# Stepwise swaps in a minibinder against a bacterial lipoprotein

The target was a bacterial lipoprotein, possibly a single domain of it.

Target sequence: MDDRVGAHMDDALAFVPSGANLLEAVRGELNGDGIEYQLLVIDQPTPEGLVPGQHGPNRVLLLLRGDGRGRWQLAARNDKLVPCSTRGGLAGDPFAYAMVEEGTFSVITNGGSRERWSSTYRFRYAPADKACWVDGVRRKVVDIETEATNIRDYSVAELGRVRFEDFDPSSVAEVSLP

Starting binder sequence: MEEEFEEVDLEELGIEEDEILEVVIRIYKGGVVNVKVKEVKAEELEELVEEYEEEEEYPIEIFFVHNFQKHPLKYLKK

Predicted structure:
């Protein structure tokens, strides 16, 4: 009757550092081989004295790959994609959600005040490379008072071949209202 | 323990019946959040919520995104 022992413990929690919080964990298959992947979104502790609007440590994203024996192995890490909780403006925490589907995973971030924006970052697994590559970015912006809106999709041709662990959202142009 | 919901007034938000909304469903399974995203007509939100309440054995949280802001619809602790 010991439910704290590894008999039923989710090994993924072992990847969460002491003092950090797990915000989201999404599971799915990325290449159809029956091996499961999991994306963890990890909130790091805010430094003392940090106030809303100031920069703190970005969230850490870990991609884990199942080893076929019920255990997880670290496959990739990104600490550039999701800002800390204080960076979303009036929209609140910039992290919205993550999802896994059909050989991809996506991370959605929001931000802004009067001009609100949303970005979807999609990554696709390439078995030959044993790596995830950026597959597309969508940026949306709306003025919540006038409802003026702009949406742009960025293709791989525009983004280049960039690994998940190397992807920096600042490399993708922002979308302006007309 | 169940939490009460704040009902969302779609007309107050200026949302039309046939408007497509991005709905996010979080399913809390053993300390892991499983997330599903659906695009649903605003008039179909109630049916969607009822479907998940009936089918899911785990606690759920459902919200939709409008103007890039989350609007909670319902959450139940099972």
């Amino acid at each position: 009757m010991d439910d704290r022992v590894g008999a039923h413990m989710d090994d993924a929690l072992a990847f969460v550092p002491s003092g950090a919080n797990l915000l989201e964990a999404v599971r799915g298959e990325l290449n159809g081989d029956g091996i499961e992947y999991q994306l963890l979104v990890i909130d790091q502790p805010t430094p003392e004295g940090l106030v809303p609007g100031q920069h703190g440590p970005n969230r850490v994203l870990l991609l884990l790959r199942g080893d076929g024996r019920g255990r997880w192995q670290l496959a990739a890490r990104n600490d550039k994609l999701v800002p800390c909780s204080t960076r979303g403006g009036l929209a609140g925490d910039p992290f919205a959600y993550a999802m896994v589907e059909e050989g991809t995973f996506s991370v959605i971030t929001n931000g802004g005040s009067r001009e609100r924006w949303s970005s979807t970052y999609r990554f696709r697994y390439a078995p030959a490379d044993k790596a995830c590559w950026v597959d597309g970015v969508r940026r949306k912006v709306v003025d919540i008072e006038t409802e003026a809106t702009n949406i742009r999709d960025y293709s791989v041709a525009e983004l280049g071949r960039v690994r998940f662990e190397d992807f920096d959202p600042s490399s993708v142009a922002e979308v302006s209202l007309p | 323990m169940e939490e009460e919901f704040e009902e969302v007034d779609l007309e107050e938000l200026g949302i039309e019946e046939d408007e497509i909304l991005e709905v996010v469903i979080r399913i809390y399974k053993g300390g892991v959040v499983n997330v599903k995203v659906k695009e649903v007509k605003a008039e179909e939100l109630e049916e969607l919520v009822e479907e998940y309440e009936e089918e899911e054995e785990y606690p759920i949280e459902i919200f939709f995104v409008h103007n890039f802001q989350k609007h909670p619809l319902k959450y139940l602790k099972k």

All structures and binding effects described here were computed, not measured, and however plausible, they remain predictions.

## Step 1: E22->N

Swapping E22->N in the binder's first strand reduced predicted binding. Neither the start nor the variant could be placed reliably on the target, so no contact explained the loss. The start remained the incumbent, the best design so far.

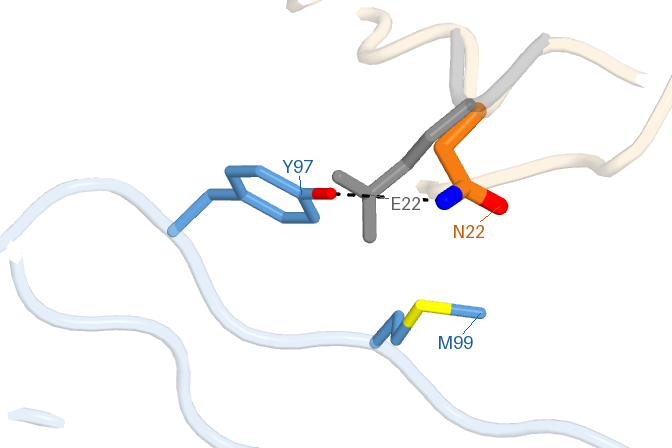
E22->N near target Y97 and M99, with the old binder laid onto the new pose (old side chain gray, new one orange, target residues blue). The close-ups each come from a single predicted structure, whose polar contacts are dashed; a bond that most other predictions lack is treated as absent in the text.

## Step 2: V24->H and K70->E

The pair V24->H (first strand) and K70->E (fourth strand) underperformed in silico and was dropped. The binding mode stayed uncertain, and neither swap could be blamed individually.

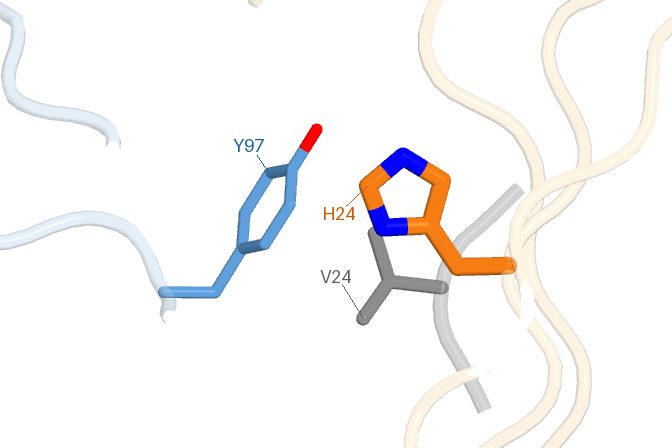
V24->H beside target Y97.

## Step 3: V35->I

With V35->I in the second strand, predicted binding was essentially unchanged. The variant did adopt a defined pose, with I35 against target V26, but it did not displace the incumbent.

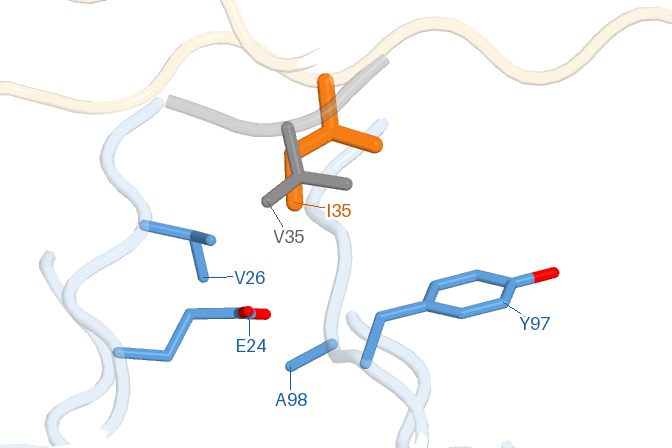
V35->I among target E24, V26, Y97 and A98.

## Step 4: V37->T

V37->T, further along the second strand, made no appreciable difference in silico. Threonine kept valine's branched shape and introduced a hydroxyl, but neither version docked convincingly. V37 stayed.

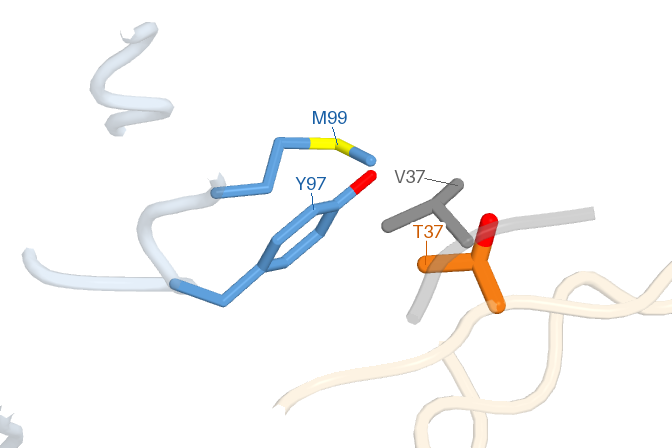
V37->T with target Y97 and M99.

## Step 5: E22->R

Predicted binding fell with E22->R. The swap reversed a charge on the first strand, though without a dependable pose the cost could not be traced to any target residue. It was discarded.

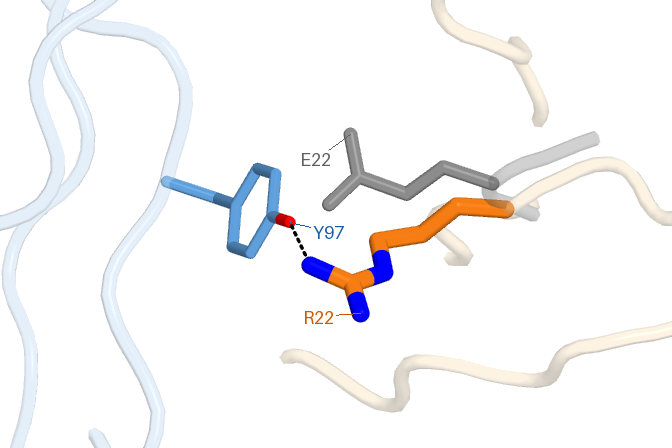
E22->R near target Y97.

## Step 6: R26->F and V37->Y

Together, R26->F and V37->Y underperformed the incumbent in silico and were set aside. They put aromatic rings on the first and second strands without settling the binder's placement, and their effects could not be separated.

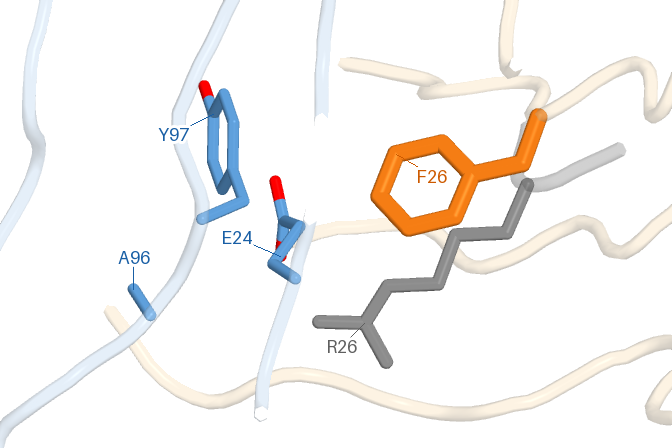
R26->F with target E24, A96 and Y97.

## Step 7: V24->W and N67->M

Combining V24->W in the first strand with N67->M in a loop reduced predicted binding. Both added hydrophobic bulk, but no trustworthy contacts emerged to explain the result. The start was still the incumbent.

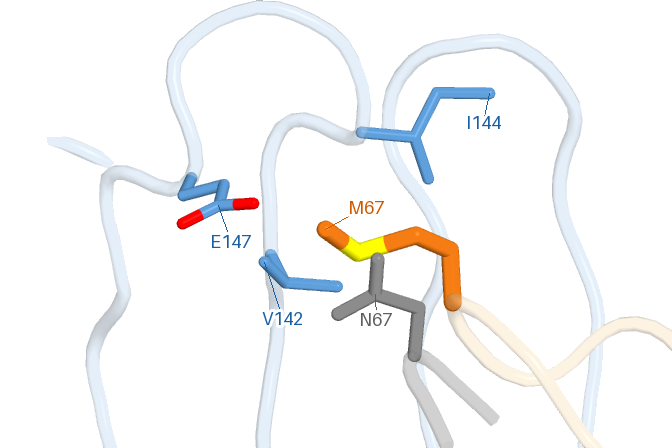
N67->M near target V142, I144 and E147.

## Step 8: F68->M

The modelled interface improved with the loop swap F68->M, and the variant became the incumbent. The previously unplaced binder now had a defined pose. M68 made a backbone hydrogen bond to target N110 and nestled among target N110, R116, W117, S118, K140 and V142. A flexible, unbranched side chain may have fitted this patch more easily than a rigid ring.

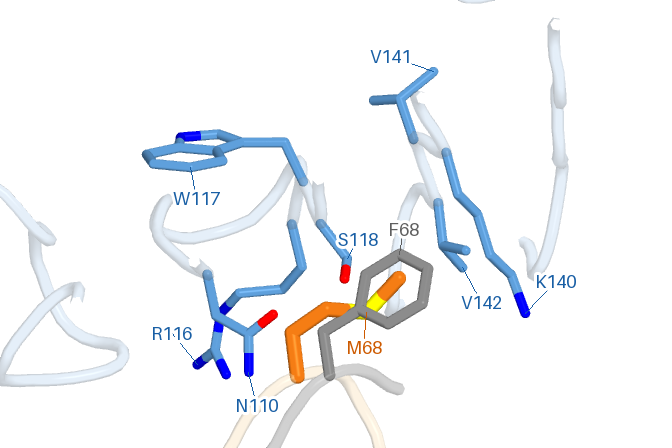
F68->M amid target N110, R116, W117, S118, K140 and V142.

## Step 9: E22->N

On the new incumbent, E22->N sharply reduced predicted binding and was rejected. Binder E22 had formed a hydrogen bond with target Y97, and with asparagine the whole pose became uncertain. The shorter, neutral side chain probably could not sustain that bond. Along with the earlier arginine result, this suggested a preference for glutamate.

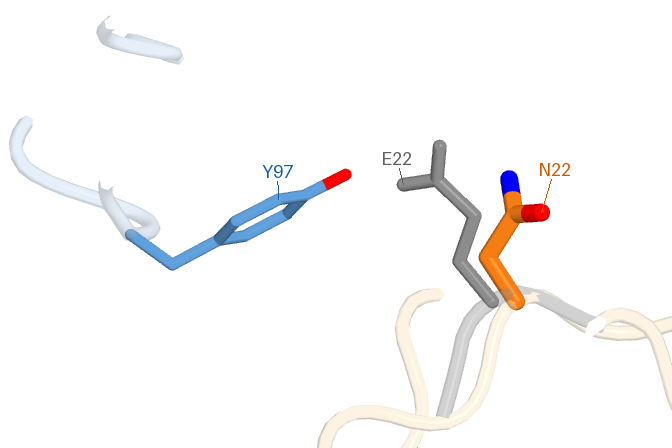
E22->N beside target Y97.

## Step 10: V33->H

V33->H in the second strand left predicted binding about level. V33 had only grazed target A25 and V26. H33 rested against target E24, paired backbone to backbone with target A25, and made a further hydrogen bond to that residue's backbone. The added contacts brought no clear benefit, so the incumbent stood.

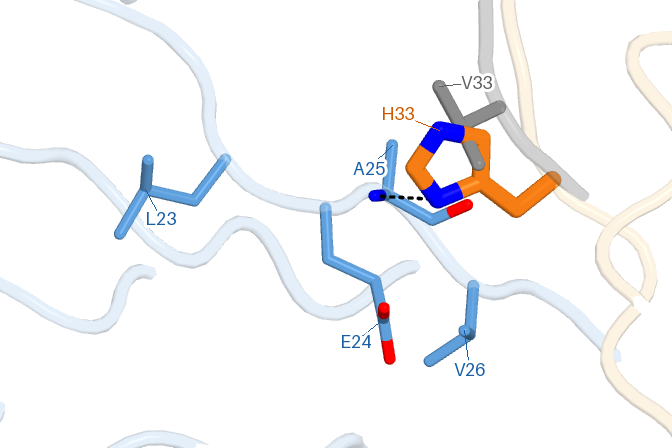
V33->H along target L23, E24, A25 and V26.

## Step 11: M68->H

The modelled interface deteriorated after M68->H. Where methionine had lain in the patch around target N110, W117 and V142, histidine left the binder without a reliable placement. Its shorter, more polar ring presumably substituted poorly for a pliable hydrophobic chain. M68 was retained.

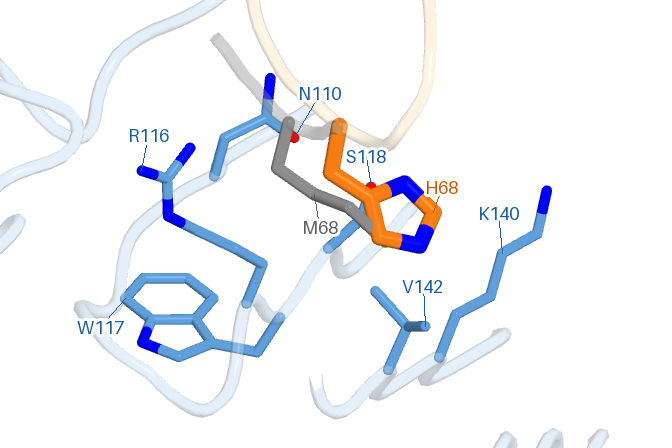
M68->H with target N110, R116, W117, S118, K140 and V142.

## Step 12: R26->K

In silico, R26->K roughly matched the incumbent and was not adopted. Lysine preserved arginine's salt bridge to target E24, suggesting that either positive side chain could serve. Elsewhere, binder V33 gained a backbone pairing with target A25, while binder V35 lost its packing against target V26.

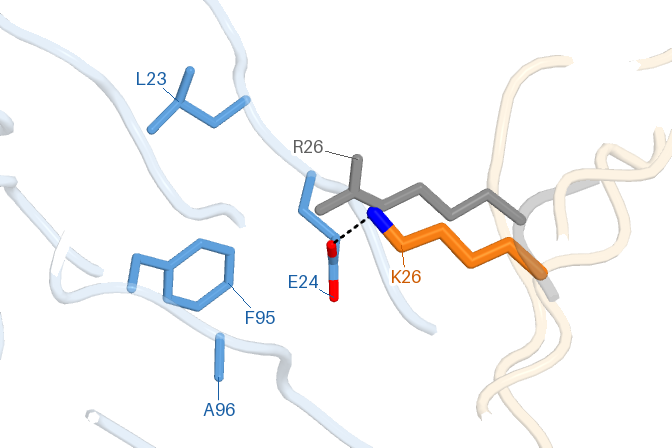
R26->K near target L23, E24, F95 and A96.

## Step 13: V37->L

V37->L caused a large drop in predicted binding and was discarded. V37 had sat against target Y97 and M99, whereas the leucine variant had no dependable pose. Leucine's branch, one carbon further from the backbone, may have been an awkward shape for that surface.

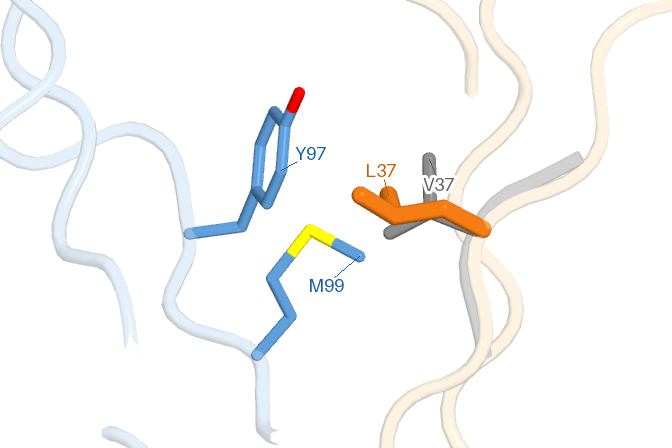
V37->L near target Y97 and M99, with the variant laid onto the earlier design's pose.

## Step 14: V33->H and V37->M

The combination of V33->H and V37->M outperformed the incumbent in silico, and both were carried forward. In place of valine's faint contacts, H33 lay against target E24 and A25 and again hydrogen-bonded to the A25 backbone, including a backbone pairing. M37 merely brushed target Y97 and M99, where V37 had packed.

Since V33->H alone had been neutral, the gain appeared to require M37, by itself or together with H33. Its lighter contacts did not explain why, though the result argued against size alone as leucine's problem.

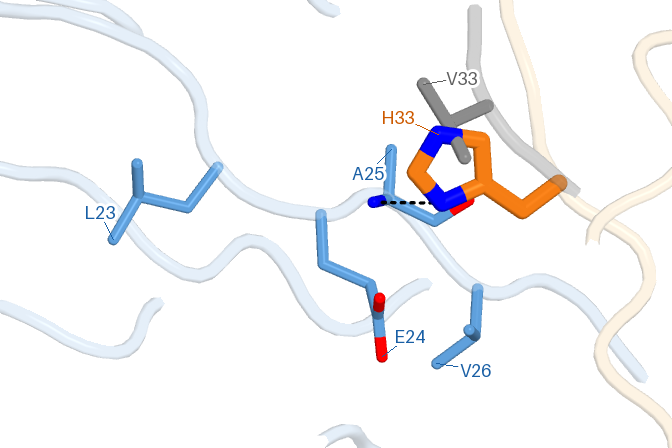
V33->H beside target L23, E24, A25 and V26.

## Step 15: M68->F

The reversion M68->F reduced predicted binding, so methionine stayed. Phenylalanine touched the same target residues and made a backbone hydrogen bond to target N110 that this incumbent lacked. Binder M37 also gained packing against target M99. These contacts did not account for the loss, but the preference for methionine agreed with step 8.

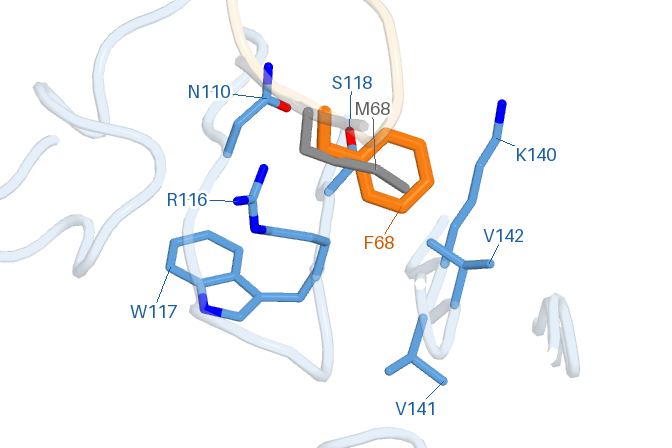
M68->F among target N110, R116, W117, S118, K140 and V142.

## Step 16: V65->F

With V65->F in the third strand, the modelled interface improved, giving a new incumbent. Valine had scarcely reached target N110, while phenylalanine settled against target A96 and Y97. The larger hydrophobic surface apparently outweighed losses elsewhere: binder H33 and K70 gave up hydrogen bonds to the backbones of target A25 and F95, respectively, and binder F63 no longer leaned on target Y97.

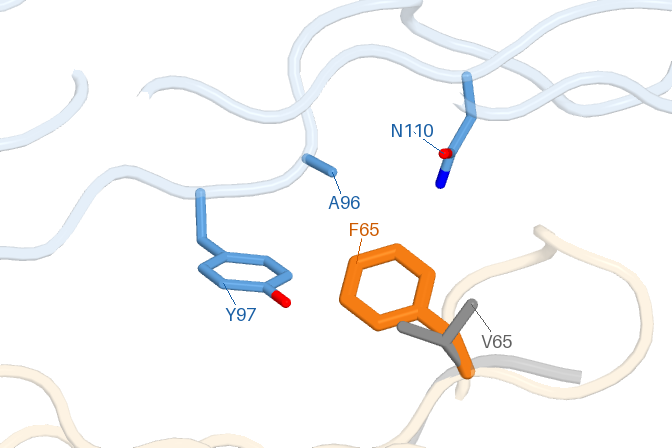
V65->F with target A96, Y97 and N110.

## Step 17: N67->Y

Predicted binding was improved by the loop swap N67->Y, which was kept. Tyrosine preserved asparagine's backbone hydrogen bond to target R116 and its contact with target I144. It added packing against target V142 and a hydrogen bond to target E147. A ring tipped with a hydroxyl plausibly suited this hydrophobic patch bordered by an acid.

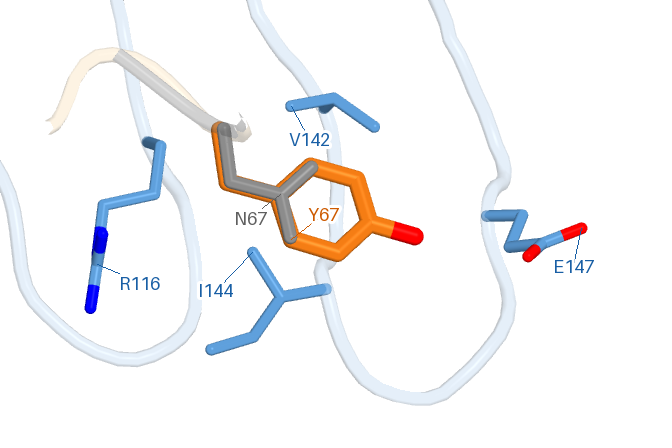
N67->Y near target R116, V142, I144 and E147.

## Step 18: F63->I

The third-strand swap F63->I underperformed in silico and was dropped. F63 had only skimmed target A96, and isoleucine made no lasting target contact. So small a contact hardly explained the loss; the ring may instead have supported the binder's own fold.

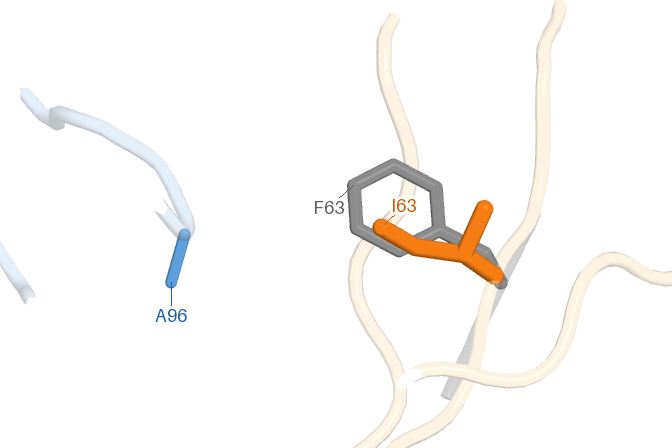
F63->I beside target A96.

## The design with V33->H, V37->M, V65->F, N67->Y and F68->M

The incumbent from step 17 was the best overall. It far outperformed the start in silico, and its interface was predicted with confidence.

Final binder sequence: MEEEFEEVDLEELGIEEDEILEVVIRIYKGGVHNVKMKEVKAEELEELVEEYEEEEEYPIEIFFFHYMQKHPLKYLKK

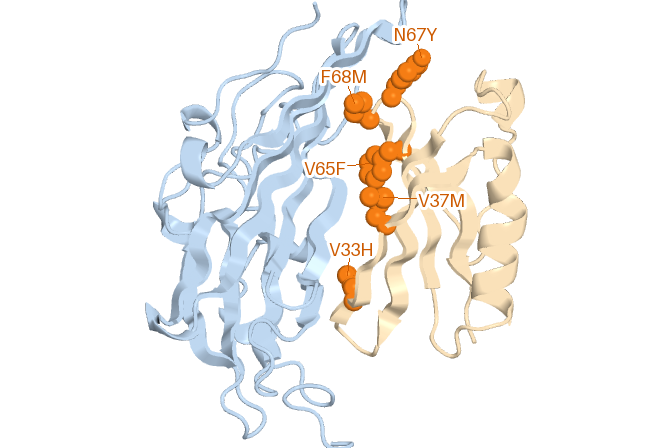
The whole final complex, with the target pale blue, the binder pale orange and side chains that differ from the start as orange spheres.

## What the predictions favored for this target

Around target A96, Y97 and M99, the predictions favored hydrophobic cover with a polar anchor. Binder E22 hydrogen-bonded to target Y97, while binder V24, M37 and the aromatic F65 surrounded that same residue. Binder V35 spanned target V26 and M99.

Along the target strand from E24 to R27, the favored design used backbone pairing and complementary charge. Binder H33 paired with target A25 and R27, and binder V32 rested on R27. Either arginine or lysine at binder position 26 could bridge to target E24.

In the binder loop, the models preferred flexible, hydrophobic methionine at position 68, facing the patch around target N110 and W117, and tyrosine at position 67, reaching target V142, I144 and E147.

The binder changes to avoid, by these predictions, were asparagine or arginine at 22, leucine at 37, isoleucine at 63, and histidine or phenylalanine at 68. Extra contacts alone did not guarantee better predicted binding.